# Reading a nanobody interface with an Arcanobacterium universal stress protein

The target is a universal stress protein from Arcanobacterium, possibly just one domain of it: MTVLIPVRASDLECEAINFGIEYVQTHNEQLRVFLDFASMPQDFANLAEYIQEQIGNLTQKLADAGVDFRVDPVLNGEDLVEKIAAVVDPHGTDTVIVTLKSKTSQVKVQLGSQIQRILLDVPCSVLVRRPSVPDLSAK

The starting binder is a nanobody (VHH): EVQLVESGGGLVQAGGSLRLSCAASGSLALLPEIGWYRQAPGKQRVVVASIYPGDVTNYSNSVKGRFTISRDNAKNTVYLQMNSLKPEDTAVYYCWLRFIDGVEYWGQGTQVTVSS

The two are predicted to dock like this:
């Protein structure tokens, strides 16, 4: 049983990774993170070094948390949804966790086209999270 | 283009050890993942062990504590030390590399057979 989470390579401190870590620790499952580089410009200077750094930082974070993990980079020209669908066992109990994107008010959310494709094209359970509302009471 | 040549497979008694080697014709530096997969008869090819950047390793639960993946970048070689072998470890073992551009290379596979 694997918990699968798509994450943008520029956002390794996102709530989705932390939620995934806690989830698999509670259920003693494998965490598989799809690290999405697809939004990077093809001519980005030092792209190879950047990819290495982000994968190294994420895998170190997961190793430090003591979870059973796998990290799959999704590179420019690859399709994130198809990569996820290819590894899911349609007869198993895998779960994809996605986090909705906040709108302008940070309380309202939107359903992005990639999440819509996951819901329709990935043959497993999908857990849809709302993003946390920032705590503004600390003033 | 990278060629991968595995060696070290064979027949071994349960409880025994084998060391698999994978010689690459190119550099192993700056790879997003280096690993070993295995395919048991009638089953899908599954990951056994991986090395990520910064030498972070990951193992499948079925081999943790028994198998160790390592690499020698000076020799362009990846190793899999397999200890306390079980009949369930019987499979064809494949070396696998992933490059930054998404290109993947597979070795030809080496048979490991563990007899009871």
């Amino acid at each position: 049983m694997t918990v699968l989470i798509p994450v943008r390579a520029s956002d390794l401190e996102c709530e989705a990774i932390n939620f995934g870590i806690e989830y698999v620790q509670t259920h003693n499952e494998q965490l598989r993170v799809f690290l999405d580089f697809a939004s990077m410009p093809q001519d980005f200077a030092n792209l190879a070094e950047y990819i290495q750094e982000q994968i190294g930082n994420l895998t170190q974070k997961l190793a430090d948390a003591g979870v059973d993990f796998r990290v799959d980079p999704v590179l420019n020209g690859e399709d994130l949804v198809e990569k996820i669908a290819a590894v899911v066992d349609p007869h198993g109990t895998d779960t994809v966790i996605v986090t909705l994107k906040s709108k302008t008010s940070q309380v309202k959310v939107q359903l992005g086209s990639q999440i819509q494709r996951i819901l329709l094209d990935v043959p497993c359970s999908v857990l849809v999270r709302r993003p946390s509302v920032p705590d503004l009471s600390a003033k | 283009e990278v060629q991968l040549v595995e060696s070290g497979g064979g027949l071994v008694q349960a409880g025994g050890s084998l060391r698999l080697s994978c010689a690459a014709s190119g550099s192993l530096a700056l790879l997003p993942e280096i690993g070993w997969y295995r395919q048991a008869p009638g089953k899908q090819r599954v990951v056994v062990a991986s090395i990520y950047p910064g030498d972070v390793t990951n193992y499948s639960n079925s081999v943790k504590g028994r198998f160790t993946i390592s690499r020698d970048n000076a020799k362009n070689t990846v190793y899999l030390q397999m200890n306390s072998l079980k009949p369930e470890d019987t499979a064809v073992y494949y070396c696998w590399l992933r490059f930054i551009d998404g290109v993947e290379y597979w070795g030809q596979g080496t048979q490991v057979t563990v007899s009871s």

The site has two neighbouring parts. One is helical, with target I51, Q52, I55, G56, T59 and Q60. The other is a strand running from target F69 to P73, which carries charges at R70 and D72. The nanobody's CDRs reach both parts, while its framework Y37 and V47 meet target R70. Numbering is sequential along each chain and follows no antibody scheme.

Every structure and binding effect here is computed by a prediction model, and none is measured. Each mutant is built on the best design so far, which I call the reference, and is compared with it. Edits are always in the binder, and target residues are labelled as such.

## CDR2 and CDR1 along the helix

The first mutant is P53F+V56P. Both positions are in CDR2, where P53 rests against target Q52 and I55, and V56 against target T59 and Q60. In the prediction, P53F+V56P seems to diminish affinity sharply. The model cannot place this mutant with confidence, so there are no new contacts to read. Proline at 56 removes a backbone NH and may distort the loop, but the pair cannot tell us which edit is responsible.

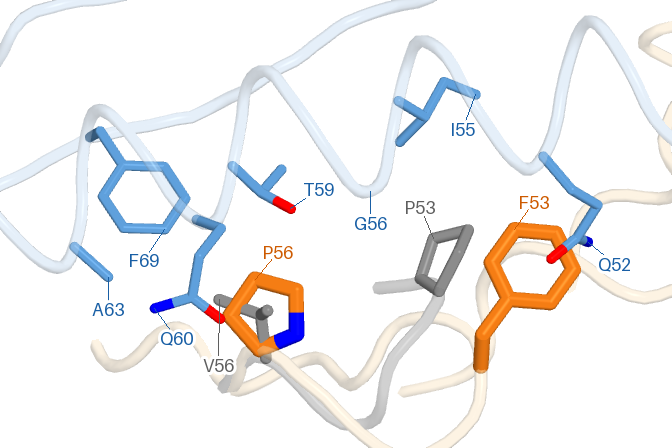
P53F+V56P is laid onto the reference pose near target Q52, I55, T59 and Q60, with old side chains in gray, new ones in orange and target residues in blue. Only one of the repeated predictions is pictured each time, with dashes for its possible hydrogen bonds; the text goes by what most predictions agree on, which may be fewer bonds.

Y52E changes a CDR2 tyrosine that spans helix and strand, touching target I55, T59, F69 and V71 and hydrogen bonding to the backbone of that valine. Predicted affinity class for Y52E: compromised. No reliable pose emerges. Glutamate probably lacks the broad face needed to cover this largely nonpolar patch, and burying its charge would be costly.

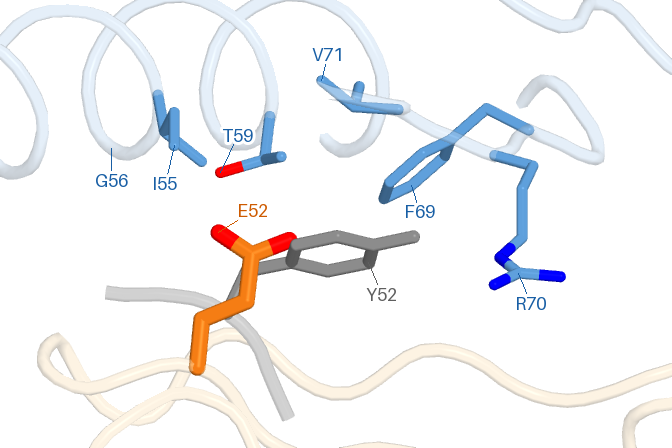
Y52E is overlaid on the reference pose beside target I55, T59, F69 and V71.

L31S+P53L edits CDR1's L31, whose backbone hydrogen bonds to target Q52, and the proline lying on target Q52 and I55. I'd call L31S+P53L a big predicted loser for binding the target. Its placement is uncertain, so contacts offer no explanation, and either edit could be at fault. The starting design remains the reference.

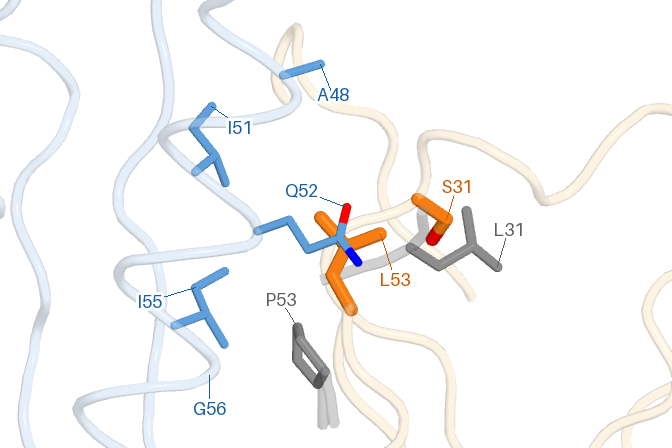
L31S+P53L is shown with target I51, Q52 and I55.

L31T changes only the leucine with that backbone bond to target Q52. For binding to the target, L31T is predicted to be beneficial. T31 just grazes target Q52, and neighbouring binder L30 loses its own backbone bond to that residue. The contacts don't explain the gain, though a smaller, more polar side chain may suit this edge of the interface. L31T is carried forward into the reference.

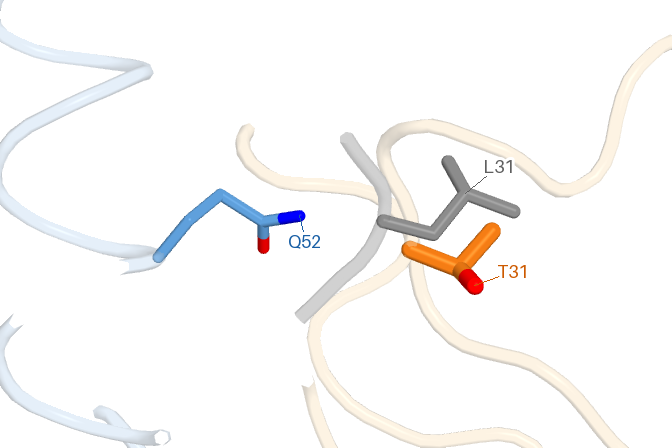
L31T is shown next to target Q52.

Y52S+P53S replaces both the tyrosine bridging helix and strand and the adjacent proline on target Q52 and I55. Against the target, the Y52S+P53S form is modelled to perform far worse than the reference. It finds no convincing docked position. Two serines supply much less nonpolar surface and could loosen CDR2, although their effects are not separated here.

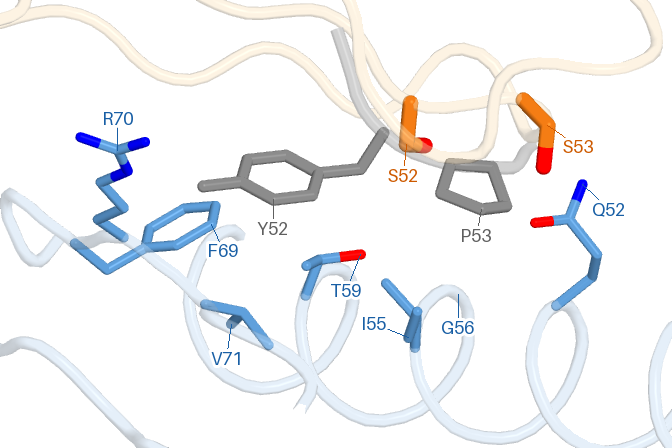
Y52S+P53S is placed on the reference pose with target Q52, I55, T59, F69 and V71.

Y52S alone keeps the proline and swaps just the ring that touches target I55, T59, F69 and V71. Y52S seems to diminish computed affinity greatly, and again the pose is unresolved. This edit is therefore enough for a large loss without P53S. Serine retains a hydroxyl, but it is probably too short to fill the tyrosine's space or reach the backbone of target V71.

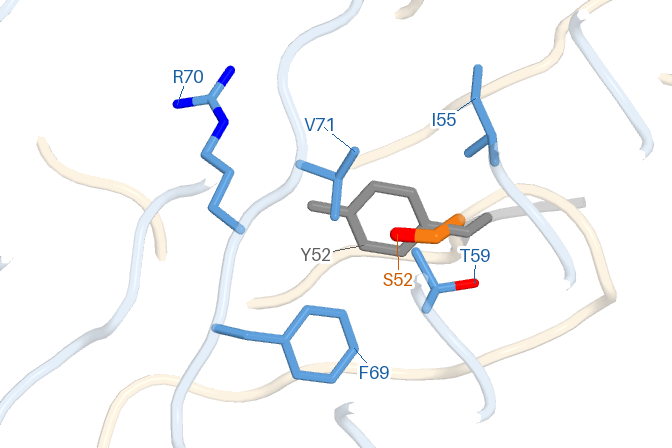
Y52S is superimposed on the reference pose near target I55, T59, F69 and V71.

Y52H+G102R puts a different ring at the same bridging position and changes a CDR3 glycine that only brushes target L75. Predicted affinity class for Y52H+G102R: severely compromised. The model gives no dependable arrangement. Histidine is smaller and more polar than tyrosine, so lost packing would fit the other results at 52, but the bulky, charged R102 may contribute too.

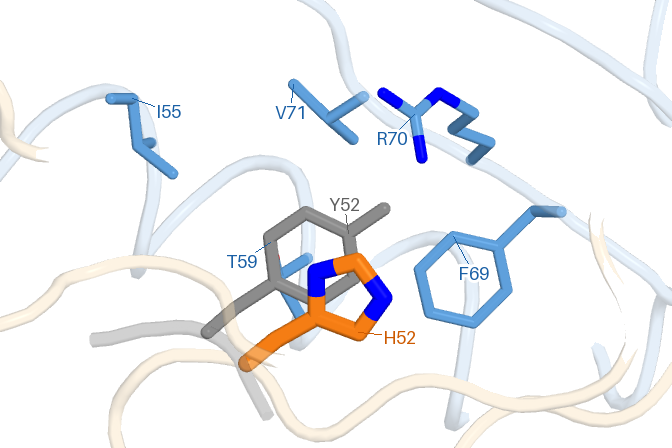
The Y52H edit is shown with target I55, T59, F69 and V71.

## CDR1 and CDR3 around target I55

P32L+I100F involves two loops. In CDR1, P32 makes only glancing contact with target Q52, I55 and P73, while in CDR3, I100 lies against target A48, I51 and Q52. I'd call P32L+I100F a big winner for predicted binding to the target.

L32 now sits against target I55 and P73, and F100 covers target I51, Q52 and I55. The two larger hydrophobic side chains plausibly enclose target I55 between them, though neither can take the credit alone. The rest of the interface shifts as well. Binder K64 and R98 gain hydrogen bonds to the backbones of target G66 and V71, respectively. On the other hand, R98 moves near the like charge of target R70, binder E33 loses its salt bridge to that arginine, and Y52 draws away from the side chains of target I55 and V71. Both edits join L31T in the reference.

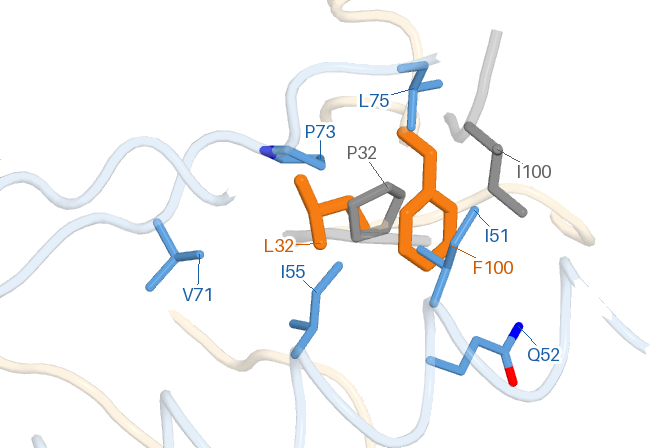
P32L+I100F is shown near target I51, Q52, I55 and P73, with the old binder laid onto the new pose.

L32F+F100Q revisits those positions, where L32 touches target I55 and P73 and F100 touches target I51, Q52 and I55. For binding to the target, L32F+F100Q is predicted to be very harmful. F32 keeps the leucine's partners, but Q100 only skims the surface. Losing the aromatic cover on the helix is the likelier cause, although crowding by F32 cannot be excluded. The salt bridge from binder E33 to target R70 returns without rescuing the mutant.

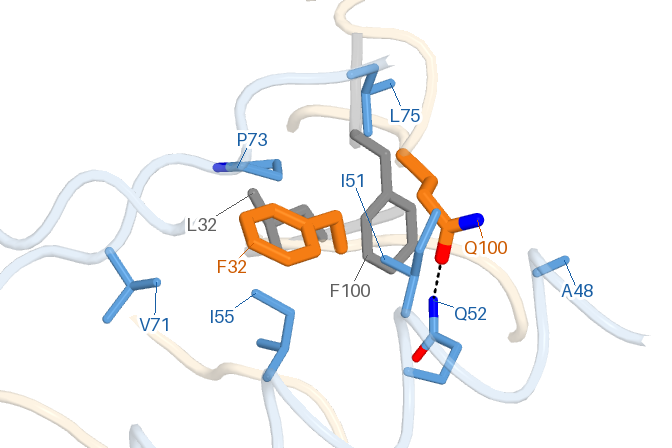
L32F+F100Q is shown among target I51, Q52, I55 and P73.

## CDR2 between helix and strand

Y52D+V56F changes two residues that meet target T59. Y52 also contacts target F69 and the V71 backbone, and V56 also contacts target Q60. Against the target, the Y52D+V56F form is expected to perform far worse than the reference. No trustworthy complex is predicted. A short, charged aspartate probably shares the problems of glutamate at 52, and the separate cost of F56 is unknown.

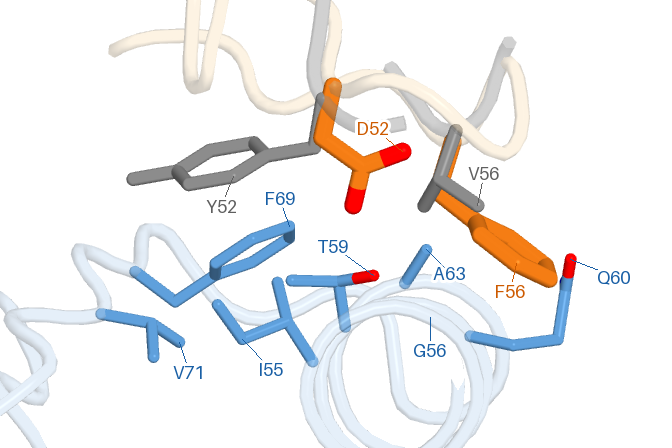
Y52D+V56F is laid onto the reference pose by target T59, Q60, F69 and V71.

G54N adds a side chain at a CDR2 position with no consistent target contact. G54N seems to diminish modelled affinity. N54 makes only faint contact with target G56. My reading is that, in this version of the loop, it gives up glycine's flexibility without earning a hydrogen bond in return.

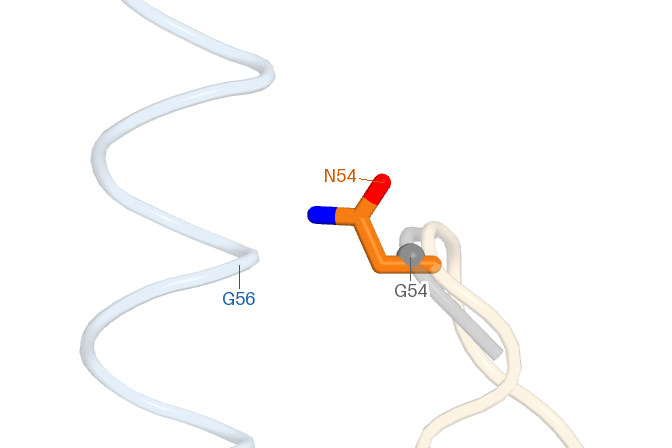
G54N is shown beside target G56.

V56L+N58L lengthens the valine on target T59 and Q60 and replaces a CDR2 asparagine that leans on target F69 and hydrogen bonds to its backbone. Computed affinity class for V56L+N58L: badly compromised. The binding geometry is left in doubt. A leucine side chain cannot hydrogen bond to the strand as an amide can, but the extra bulk at 56 could matter just as much.

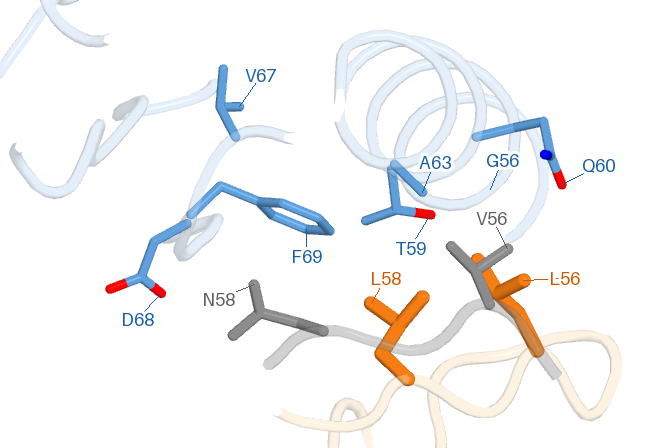
V56L+N58L is shown with target T59, Q60, D68 and F69.

V56L by itself leaves N58 in place and alters only the contact with target T59 and Q60. I'd call V56L a heavy loser for predicted binding. L56 still touches both residues, while F100 loses its packing against target Q52 and Y52 regains its own against target V71. Those changes don't clearly explain so large a drop, but the compact, beta-branched valine may support the loop's shape better. Since V56L is this costly alone, the previous mutant says little about N58L.

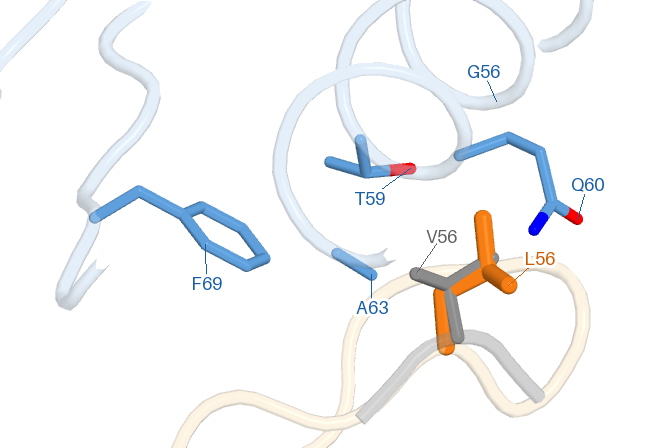
V56L is shown near target T59, Q60 and A63.

P53F replaces a proline that, in the current reference, rests on target I55. For binding to the target, P53F is predicted to be essentially inconsequential. F53 lies against target Q52 instead, which looks like an even trade of one helix contact for another. The position accepts a large ring in this background, but the reference keeps P53.

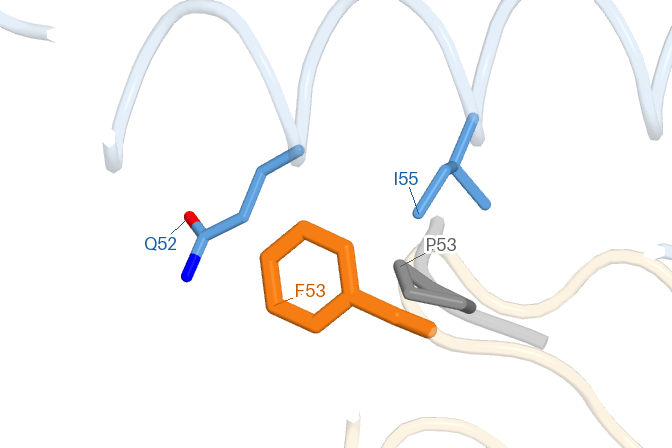
P53F is shown with target Q52 and I55.

T57S+E104L changes two peripheral residues. T57 in CDR2 lightly touches target A63 and F69, and E104 in CDR3 lightly touches target R70. Against the target, the T57S+E104L form is computed to perform far worse than the reference. S57 grazes target F69, and L104 has no lasting contact. Elsewhere, binder N61 loses a hydrogen bond to target N28 and F100 comes off target I55, although E33 and Y52 recover earlier contacts. Removing either the beta branch at 57 or a negative charge near target R70 might shift how the binder sits.

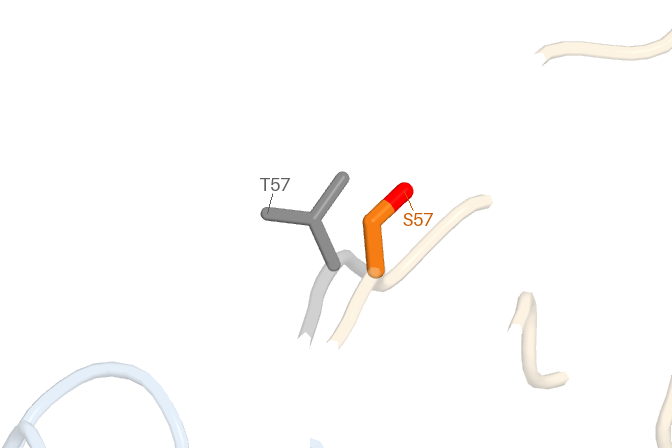
The T57S edit is shown, with no target residue near enough to draw.

Y52E+T57V replaces the tyrosine on target T59, F69 and the V71 backbone, along with the threonine near target A63 and F69. Y52E+T57V seems to cut predicted affinity steeply. The model settles on no clear pose. Y52E was already unfavourable alone in the starting design, so it is the likely culprit, while T57V remains untested by itself.

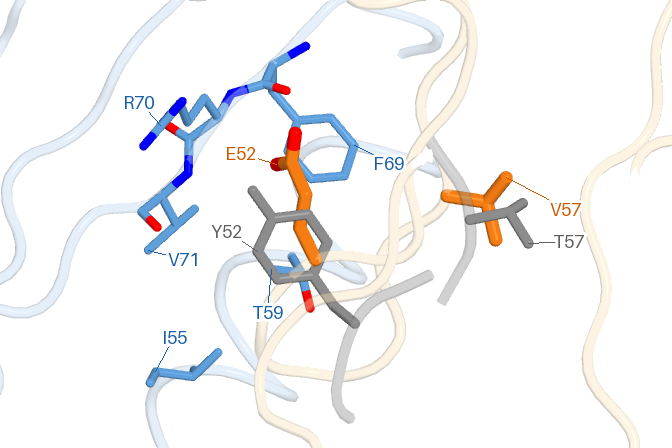
Y52E+T57V is overlaid on the reference pose near target I55, T59, F69 and V71.

P53F+G54N combines edits at the proline on target I55 and the glycine with no steady partner. Predicted affinity class for P53F+G54N: improved. F53 now covers both target Q52 and I55, and N54 hydrogen bonds to target T59 and the backbone of target G56. Along the strand side, N58 gains a hydrogen bond to target D68, R98 lies against target R70, and E104 forms a salt bridge with that same target arginine. F100 gives up its packing against target I51.

On this same reference, P53F alone is neutral and G54N alone is unfavourable, so the predicted gain needs both. Replacing the proline probably lets the loop present the asparagine at a useful angle to the helix. Both edits are kept.

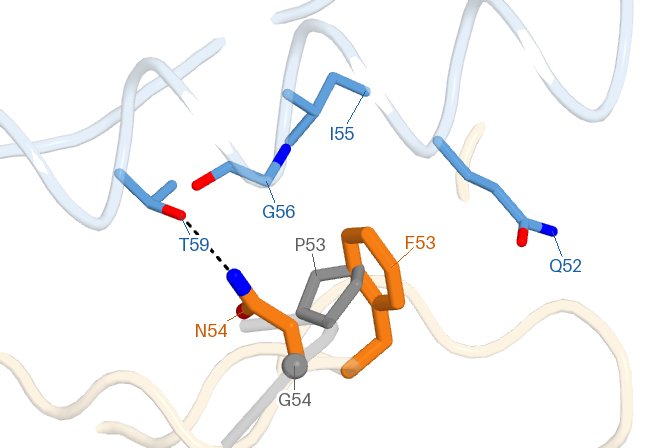
P53F+G54N is shown against target Q52, I55, G56 and T59.

## The whole interface

The best design overall is L31T+P32L+P53F+G54N+I100F, which has a confidently modelled interface and is predicted to bind far better than the start: EVQLVESGGGLVQAGGSLRLSCAASGSLALTLEIGWYRQAPGKQRVVVASIYFNDVTNYSNSVKGRFTISRDNAKNTVYLQMNSLKPEDTAVYYCWLRFFDGVEYWGQGTQVTVSS

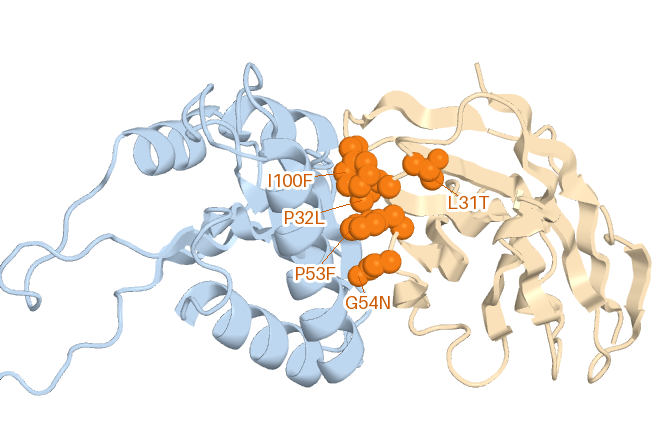
The final complex is shown with the target in pale blue, the binder in pale orange and the side chains that differ from the start as orange spheres.

On the helix, the predictions favour hydrophobic cover around target I55, supplied here by leucine at binder position 32 and phenylalanines at 53 and 100. They also favour a compact valine at 56 against target T59 and Q60, and threonine over leucine at 31. Asparagine at 54 helps when paired with F53.

Toward the strand, they favour tyrosine at 52, which combines ring packing with a hydrogen bond to the target backbone. Every mutant that replaces it fares worse. The best model surrounds it with polar contacts: binder N58, K64 and R98 bond to the target backbone, R98 pairs with target D72, and Y37 and E104 engage target R70. None of these polar residues is tested alone.

The predictions argue against small or acidic residues at 52, leucine at 56, and N54 next to P53. Glutamine at 100 and leucine at 104 also deserve caution, though each appears only alongside another edit.